# Designing a minibinder against dihydroneopterin aldolase

The target is dihydroneopterin aldolase from Gammaproteobacteria.

Target sequence: MAEPRSYHCGSAKMAHDGTPGGEPVNNAGRITVSRLEIDTIVGAYARERKVLQTIYLDLDIDYDFGPPAASDDLTAAVDYHHLSNQLTRYIQDQQFELLETLTVSSSAFLLEHYPSIRGLTITVHKPSALGSAEQVSASFSQSAT

Starting binder sequence: PSEEARETIRRALALMDEKAAKDPRLSYDDLIEIARALATALREASSDSTVQAALEKRERVLAEATDDSDENVRRLPEILMKLAFLAEDLLQ

Predicted starting complex, target first:
């Protein structure tokens, strides 16, 4: 009986975090999204509830680069394109009044929807916030447990 | 501030609110019209040096915003909102 010897060495689907006996390596990495532009209703004053304002976000996203580096497969990574689009939609839907709420709630949203994230810093810049200042910013950091 | 200046400010803010109710993204023409009206009223309404310094910065941007280029379309909403906050403070 001739066995088919068709054999390919496919990229192993990573047995991420479940790889028994894997070396403990420091593959902690950081993706930075700089100046993500969002047009949204934001702010507590009556006029701010009616006129779109542009805010800018800086994101630092810390997670284990081991699985995506081993497979070069997007399914093993935090997809920063998808994440940025989801976060933009979330913020636009929420129409936050306070920058504090925006940063804290956005951090919680990202940690819930991207469970591989180990740490996150969100900074929001609001250039339109004060007539006498160039910008107001808020920054919030959170680690996953 | 004079009552005439206050009324000019109120009219410009009301026009801003009316336009934004139809479309929160204000047009270039509306941005320029309202911002210039607010800046003119603010210049006449206040001698406060902090207000005048902030106003001078915004007036420079308005004077440079001669078309609806992407740069101006992005800058003008910010400037308008800053002018609106300054103007609202004067109406207190």
């Amino acid at each position: 009986m001739a066995e088919p010897r068709s054999y390919h060495c496919g990229s192993a689907k990573m047995a991420h975090d479940g790889t028994p006996g894997g070396e403990p390596v420091n593959n902690a990495g950081r993706i930075t999204v700089s100046r993500l532009e969002i047009d949204t209703i934001v702010g507590a004053y009556a006029r701010e509830r009616k006129v779109l304002q542009t805010i800018y976000l800086d994101l630092d996203i810390d997670y284990d680069f081991g699985p995506p580096a081993a497979s070069d497969d997007l399914t093993a990574a935090v997809d920063y394109h998808h994440l940025s689009n989801q976060l933009t939609r979330y913020i636009q839907d929420q129409q936050f009044e306070l920058l504090e709420t925006l940063t804290v709630s956005s951090s919680a949203f990202l940690l819930e929807h991207y469970p591989s994230i180990r740490g996150l810093t969100i900074t929001v810049h609001k250039p339109s916030a004060l007539g006498s200042a160039e910008q107001v910013s808020a920054s919030f950091s959170q680690s996953a447990t | 501030p004079s009552e005439e200046a206050r009324e000019t400010i109120r009219r410009a803010l009301a026009l801003m609110d009316e336009k934004a109710a139809k479309d929160p993204r204000l047009s270039y023409d509306d941005l320029i019209e309202i911002a210039r009206a607010l800046a003119t009223a603010l210049r006449e309404a206040s001698s406060d040096s902090t207000v005048q310094a902030a106003l001078e910065k915004r007036e420079r941007v308005l004077a440079e915003a001669t078309d609806d280029s992407d740069e101006n379309v992005r800058r003008l909403p910010e400037i308008l909102m800053k002018l609106a906050f300054l103007a609202e403070d004067l109406l207190q």

All structures and binding changes described here are computed predictions, not experimental observations.

## Trial 1: P77->V and F85->H

Q: What do P77->V and F85->H, both in the binder's helix 4, do to the starting design?

A: The modelled interaction gets stronger, and this design becomes the template, the best so far, on which trials build. F85 lay against target Y45, E48 and A129. H85 instead touches L130 and hydrogen-bonds to the backbone of S128 and A129, which phenylalanine's ring cannot do. V77 only grazes target L52 and Q53. Either replacement could be responsible.

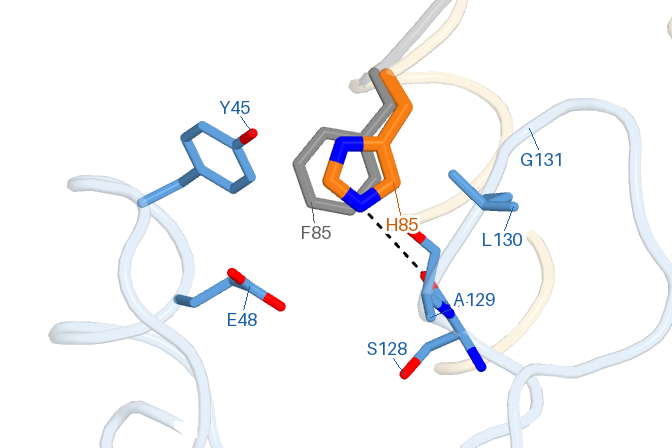
F85->H near target Y45, E48 and S128 to G131, with the old side chain gray, the new one orange and target residues blue. The close-ups each come from a single predicted structure, whose polar contacts are dashed; only those that persist from model to model count as bonds in the text.

## Trial 2: R25->W and M81->S

Q: How does the binder fare with R25->W in a loop and M81->S in helix 4?

A: The modelled interaction gets much weaker, so the template stays. R25 formed a salt bridge with target D39, while M81 nestled against E48, V51, Q53 and S128. Tryptophan lacks the charge and serine the reach, but the variant has no reliable placement to examine.

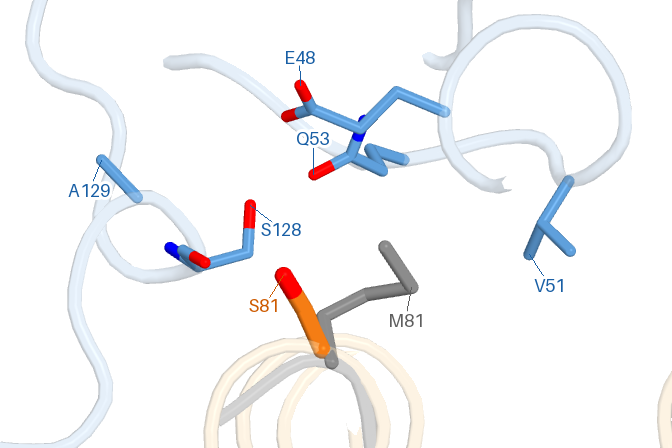
M81->S laid onto the earlier pose, with target E48, V51, Q53, S128 and A129.

## Trial 3: R25->L and R74->Q

Q: What follows from replacing two binder arginines, R25->L and R74->Q?

A: The modelled interaction weakens, and neither is kept. L25 still touches target L52 but cannot pair with D39. Q74 trades a salt bridge to target E37 for a hydrogen bond and leaves T54. This acidic strand probably prefers positive partners.

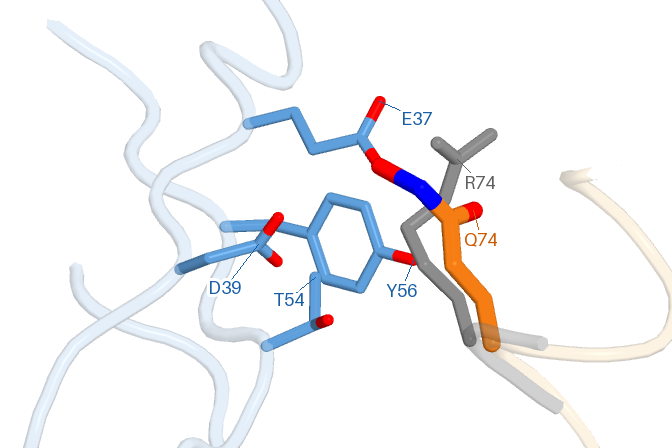
R74->Q beside target E37, D39, T54 and Y56.

## Trial 4: L26->F and L86->H

Q: What about L26->F in a loop with L86->H in helix 4?

A: The modelled interaction is essentially unchanged, and the template stands. F26 rests on target V51 as leucine did, while H86 lets go of G131. Binder K82 gains hydrogen bonds to the target backbone as H85 loses its own, so the shifts may cancel.

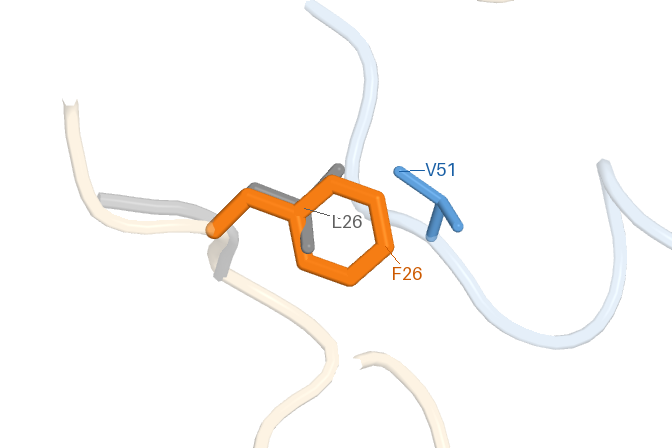
L26->F next to target V51.

## Trial 5: D48->S and R58->Y

Q: Does anything change with the binder's D48->S in a loop and R58->Y in helix 3?

A: Yes, the modelled interaction strengthens, and both enter the template. Y58 preserves the hydrogen bond to target G131's backbone but gives up the salt bridge to E134. Binder position 48 has no lasting contact either way. A new bond from binder K82 to target L130's backbone may contribute.

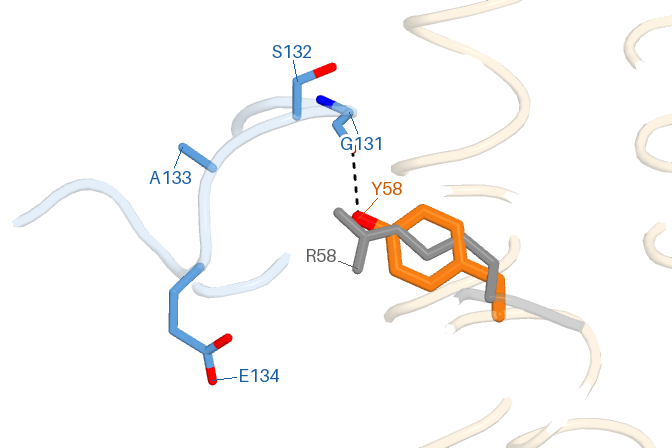
R58->Y alongside target G131, S132, A133 and E134.

## Trial 6: A20->I and E88->F

Q: How do A20->I in helix 1 and E88->F in helix 4 turn out?

A: A far weaker modelled interaction results, and both are dropped. A20 sat against target K50, and E88 paired with target R47. The variant cannot be placed with confidence, so crowding by the branched isoleucine and loss of the charge pair are only possible explanations.

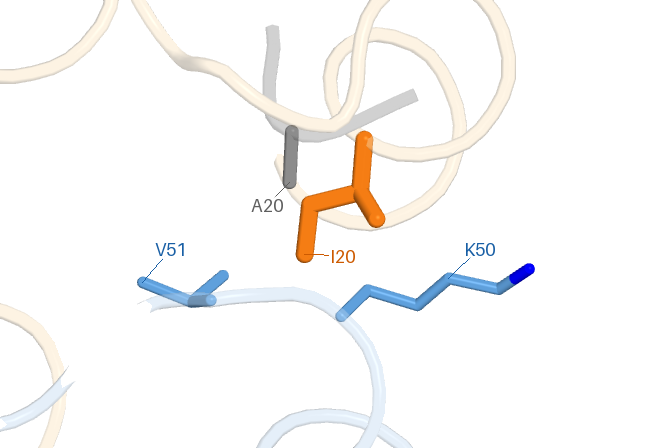
A20->I near target K50 and V51.

## Trial 7: D30->S and A84->M

Q: What comes of D30->S in helix 2 and A84->M in helix 4?

A: The modelled interaction grows stronger, and the template takes both. M84 reaches target R47, which alanine did not; a flexible, nonpolar side chain suits arginine's hydrocarbon stem. That plausibly helps, although S30, with no steady target contact, could matter indirectly.

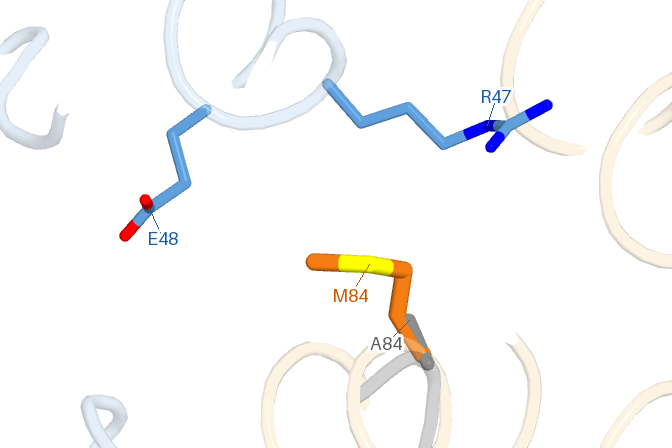
A84->M beside target R47 and E48.

## Trial 8: R25->Y and Y58->F

Q: Where do the binder replacements R25->Y and Y58->F lead?

A: The modelled interaction holds about level, so neither is adopted. In this template R25 touches only target L52, and tyrosine does likewise. F58, lacking a hydroxyl, loses the bond to target G131. Binder P24 also loses its backbone bond to L52, while binder T50 meets target S132.

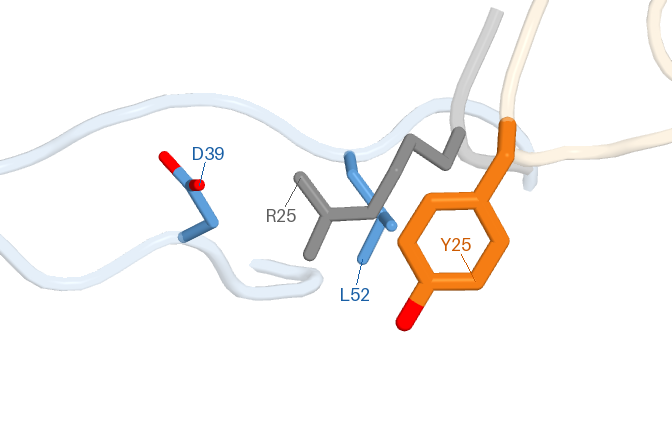
R25->Y with target D39 and L52.

## Trial 9: M16->F and L62->R

Q: What is the effect of M16->F in helix 1 and L62->R in helix 3?

A: The pair makes the modelled interaction stronger and is carried forward. M16 touched target R47, whereas the broad ring of F16 covers both R47 and V51, a likely benefit. R62 makes no steady contact. Elsewhere, binder T50 gains target S132, while binder Y58 and M81 release G131 and V51, respectively.

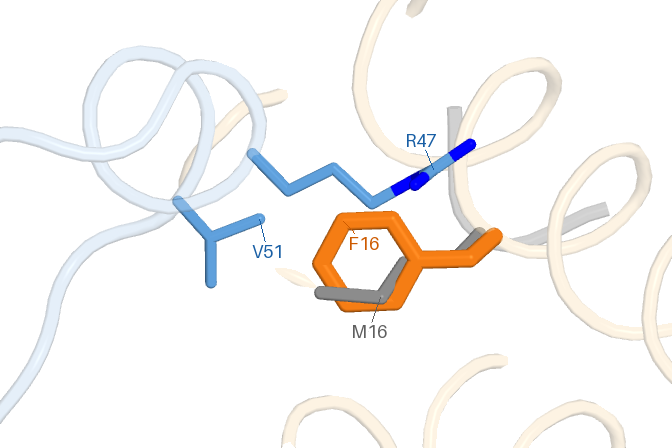
M16->F against target R47 and V51.

## Trial 10: D23->N, D70->K and L80->V

Q: What happens with D23->N in a loop, plus D70->K and L80->V in helix 4?

A: The modelled interaction gets stronger, and all three join the template. None of these positions holds a target contact before or after, though binder R74 now leans on target E37. The contacts explain little; a less negative binder may suit the target's acidic residues.

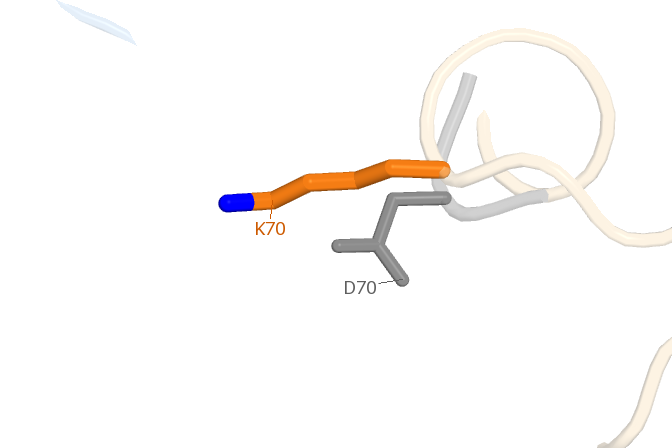
D70->K, with no target residue close enough to draw.

## Trial 11: L13->Y and K82->H

Q: How does the design respond to L13->Y in helix 1 and K82->H in helix 4?

A: Its modelled interaction weakens sharply, and the template is retained. Y13 stays on target R47. K82 hydrogen-bonded to the backbone of target P127, L130, A133 and E134, but the shorter histidine bonds only to G131. Losing that network is the likeliest cause, though binder R74 and M81 also shed contacts.

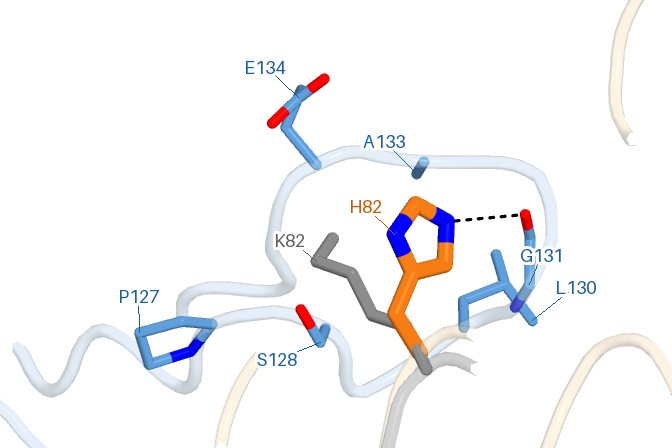
K82->H amid target P127, S128, L130, G131, A133 and E134.

## Trial 12: L13->F and R25->I

Q: And if the binder receives L13->F and R25->I?

A: The modelled interaction is weaker, so both are set aside. F13 touches target R47 just as leucine does. I25 keeps target L52 but forfeits the D39 salt bridge present in this template. That loss could explain both this result and the tolerance of tyrosine in trial 8, whose template had no such bridge.

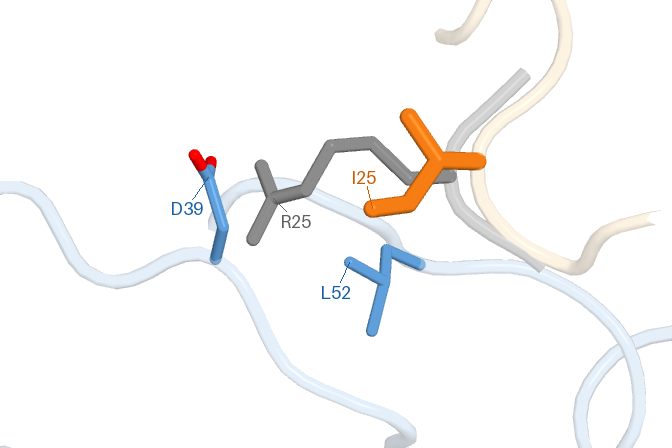
R25->I near target D39 and L52.

## Trial 13: F16->E and M81->S

Q: What do F16->E in helix 1 and M81->S in helix 4 produce?

A: They leave the modelled interaction much weaker and are discarded. No dependable pose emerges. Glutamate replaces the ring covering target R47 and V51, and serine removes the bulk against E48, Q53 and S128. Both trials containing M81->S end this way, which casts suspicion on it, although it is never tested alone.

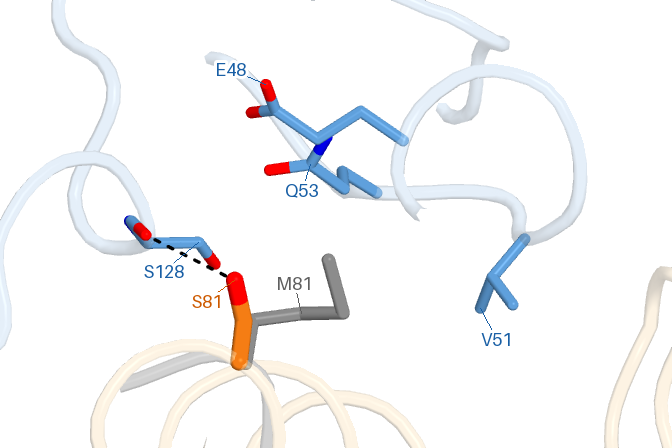
M81->S with target E48, V51, Q53 and S128.

## Trial 14: P24->W and K82->L

Q: What results from P24->W in a loop and K82->L in helix 4?

A: The modelled interaction becomes far weaker, and the template remains. W24 keeps the backbone bond to target L52 and adds contact with I41. L82 still touches target G131, but its side chain cannot donate hydrogen bonds, so lysine's network disappears, probably the main cost. Binder R74 also loses its bridge to target D39.

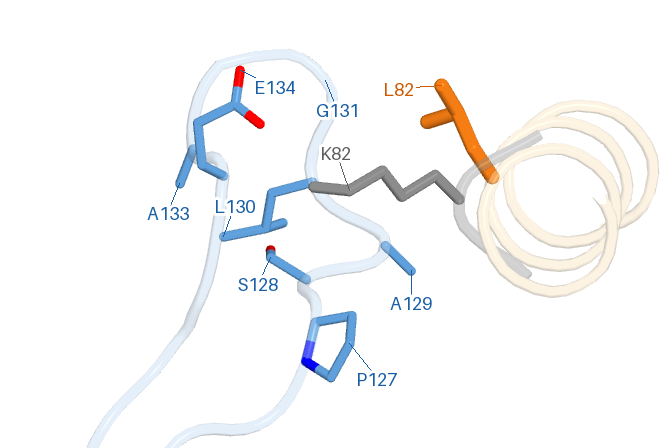
K82->L beside target P127 to G131, A133 and E134.

## Trial 15: F16->M and H85->F

Q: What if F16->M and H85->F restore two of the binder's starting residues?

A: The modelled interaction gets weaker, and neither is restored. M16 merely brushes target R47 and V51. F85 touches target Y45, E48 and A129, whereas H85 by now touches only E48. Touching more residues is therefore no guarantee, and losing the ring at 16 may outweigh it.

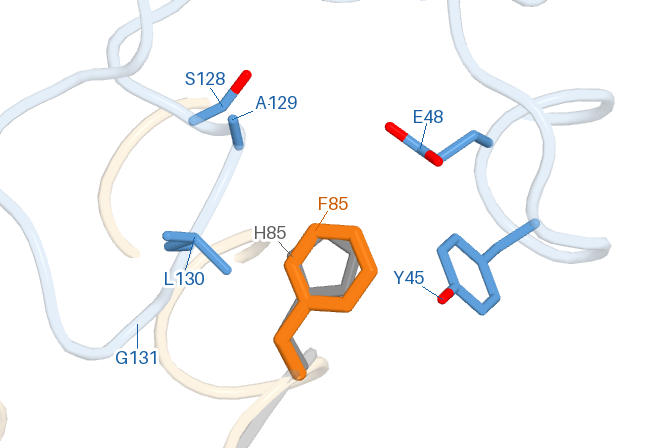
H85->F near target Y45, E48 and S128 to G131.

## Trial 16: E78->K and K82->R

Q: How do E78->K and K82->R, both in helix 4, play out?

A: The modelled interaction weakens, so the template is unchanged. K78 keeps target P127 and hydrogen-bonds to Y56, but approaches the similarly charged R35. R82 forms a salt bridge with target E134 and a backbone bond to G131, yet loses lysine's network. Positive charge alone seems insufficient there.

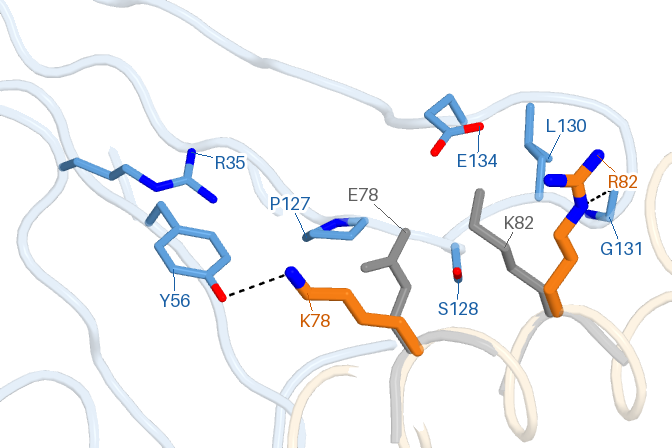
K82->R and E78->K with target R35, Y56, P127, S128, L130, G131 and E134.

## The final design

The best design is the template from trial 10, carrying P77->V, F85->H, D48->S, R58->Y, D30->S, A84->M, M16->F, L62->R, D23->N, D70->K and L80->V. Its modelled interaction is much stronger than the starting design's, and its interface is predicted with confidence.

Final binder sequence: PSEEARETIRRALALFDEKAAKNPRLSYDSLIEIARALATALREASSSSTVQAALEKYERVRAEATDDSKENVRRLVEIVMKLMHLAEDLLQ

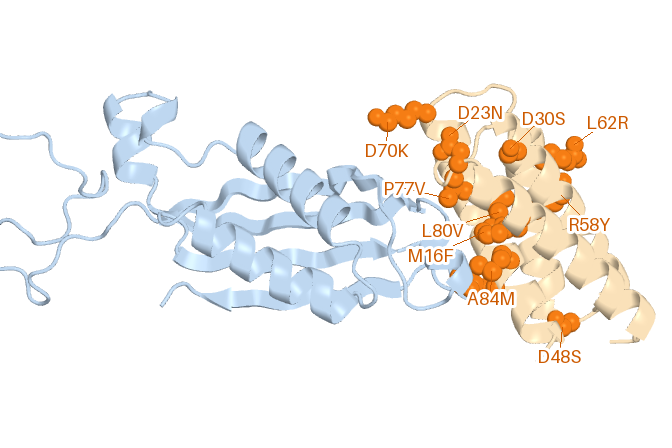
The final complex, with the target pale blue, the binder pale orange and side chains that differ from the start as orange spheres.

## What this target wants from a binder

The predictions favor lysine at binder position 82, where its slender chain and amino group engage the backbone of the target's P127 to E134 loop. Variants with histidine, leucine or arginine there all fare worse.

Around target R47 and V51, they favor nonpolar cover from binder L13, F16, L26 and M84, with the acidic D17 and E88 meeting R47's charge. Nearby, a long side chain like M81 lies against target E48, Q53 and S128, and H85 touches E48. Along the acidic strand, binder R25 and R74 supply positive partners for target D39 and E37, while P24's backbone bonds to L52.

The predictions argue against shrinking M81, putting an acid at 16, removing those charge pairs, enlarging A20 or placing lysine near target R35. Because every trial combines replacements, each of these single-position preferences remains an inference.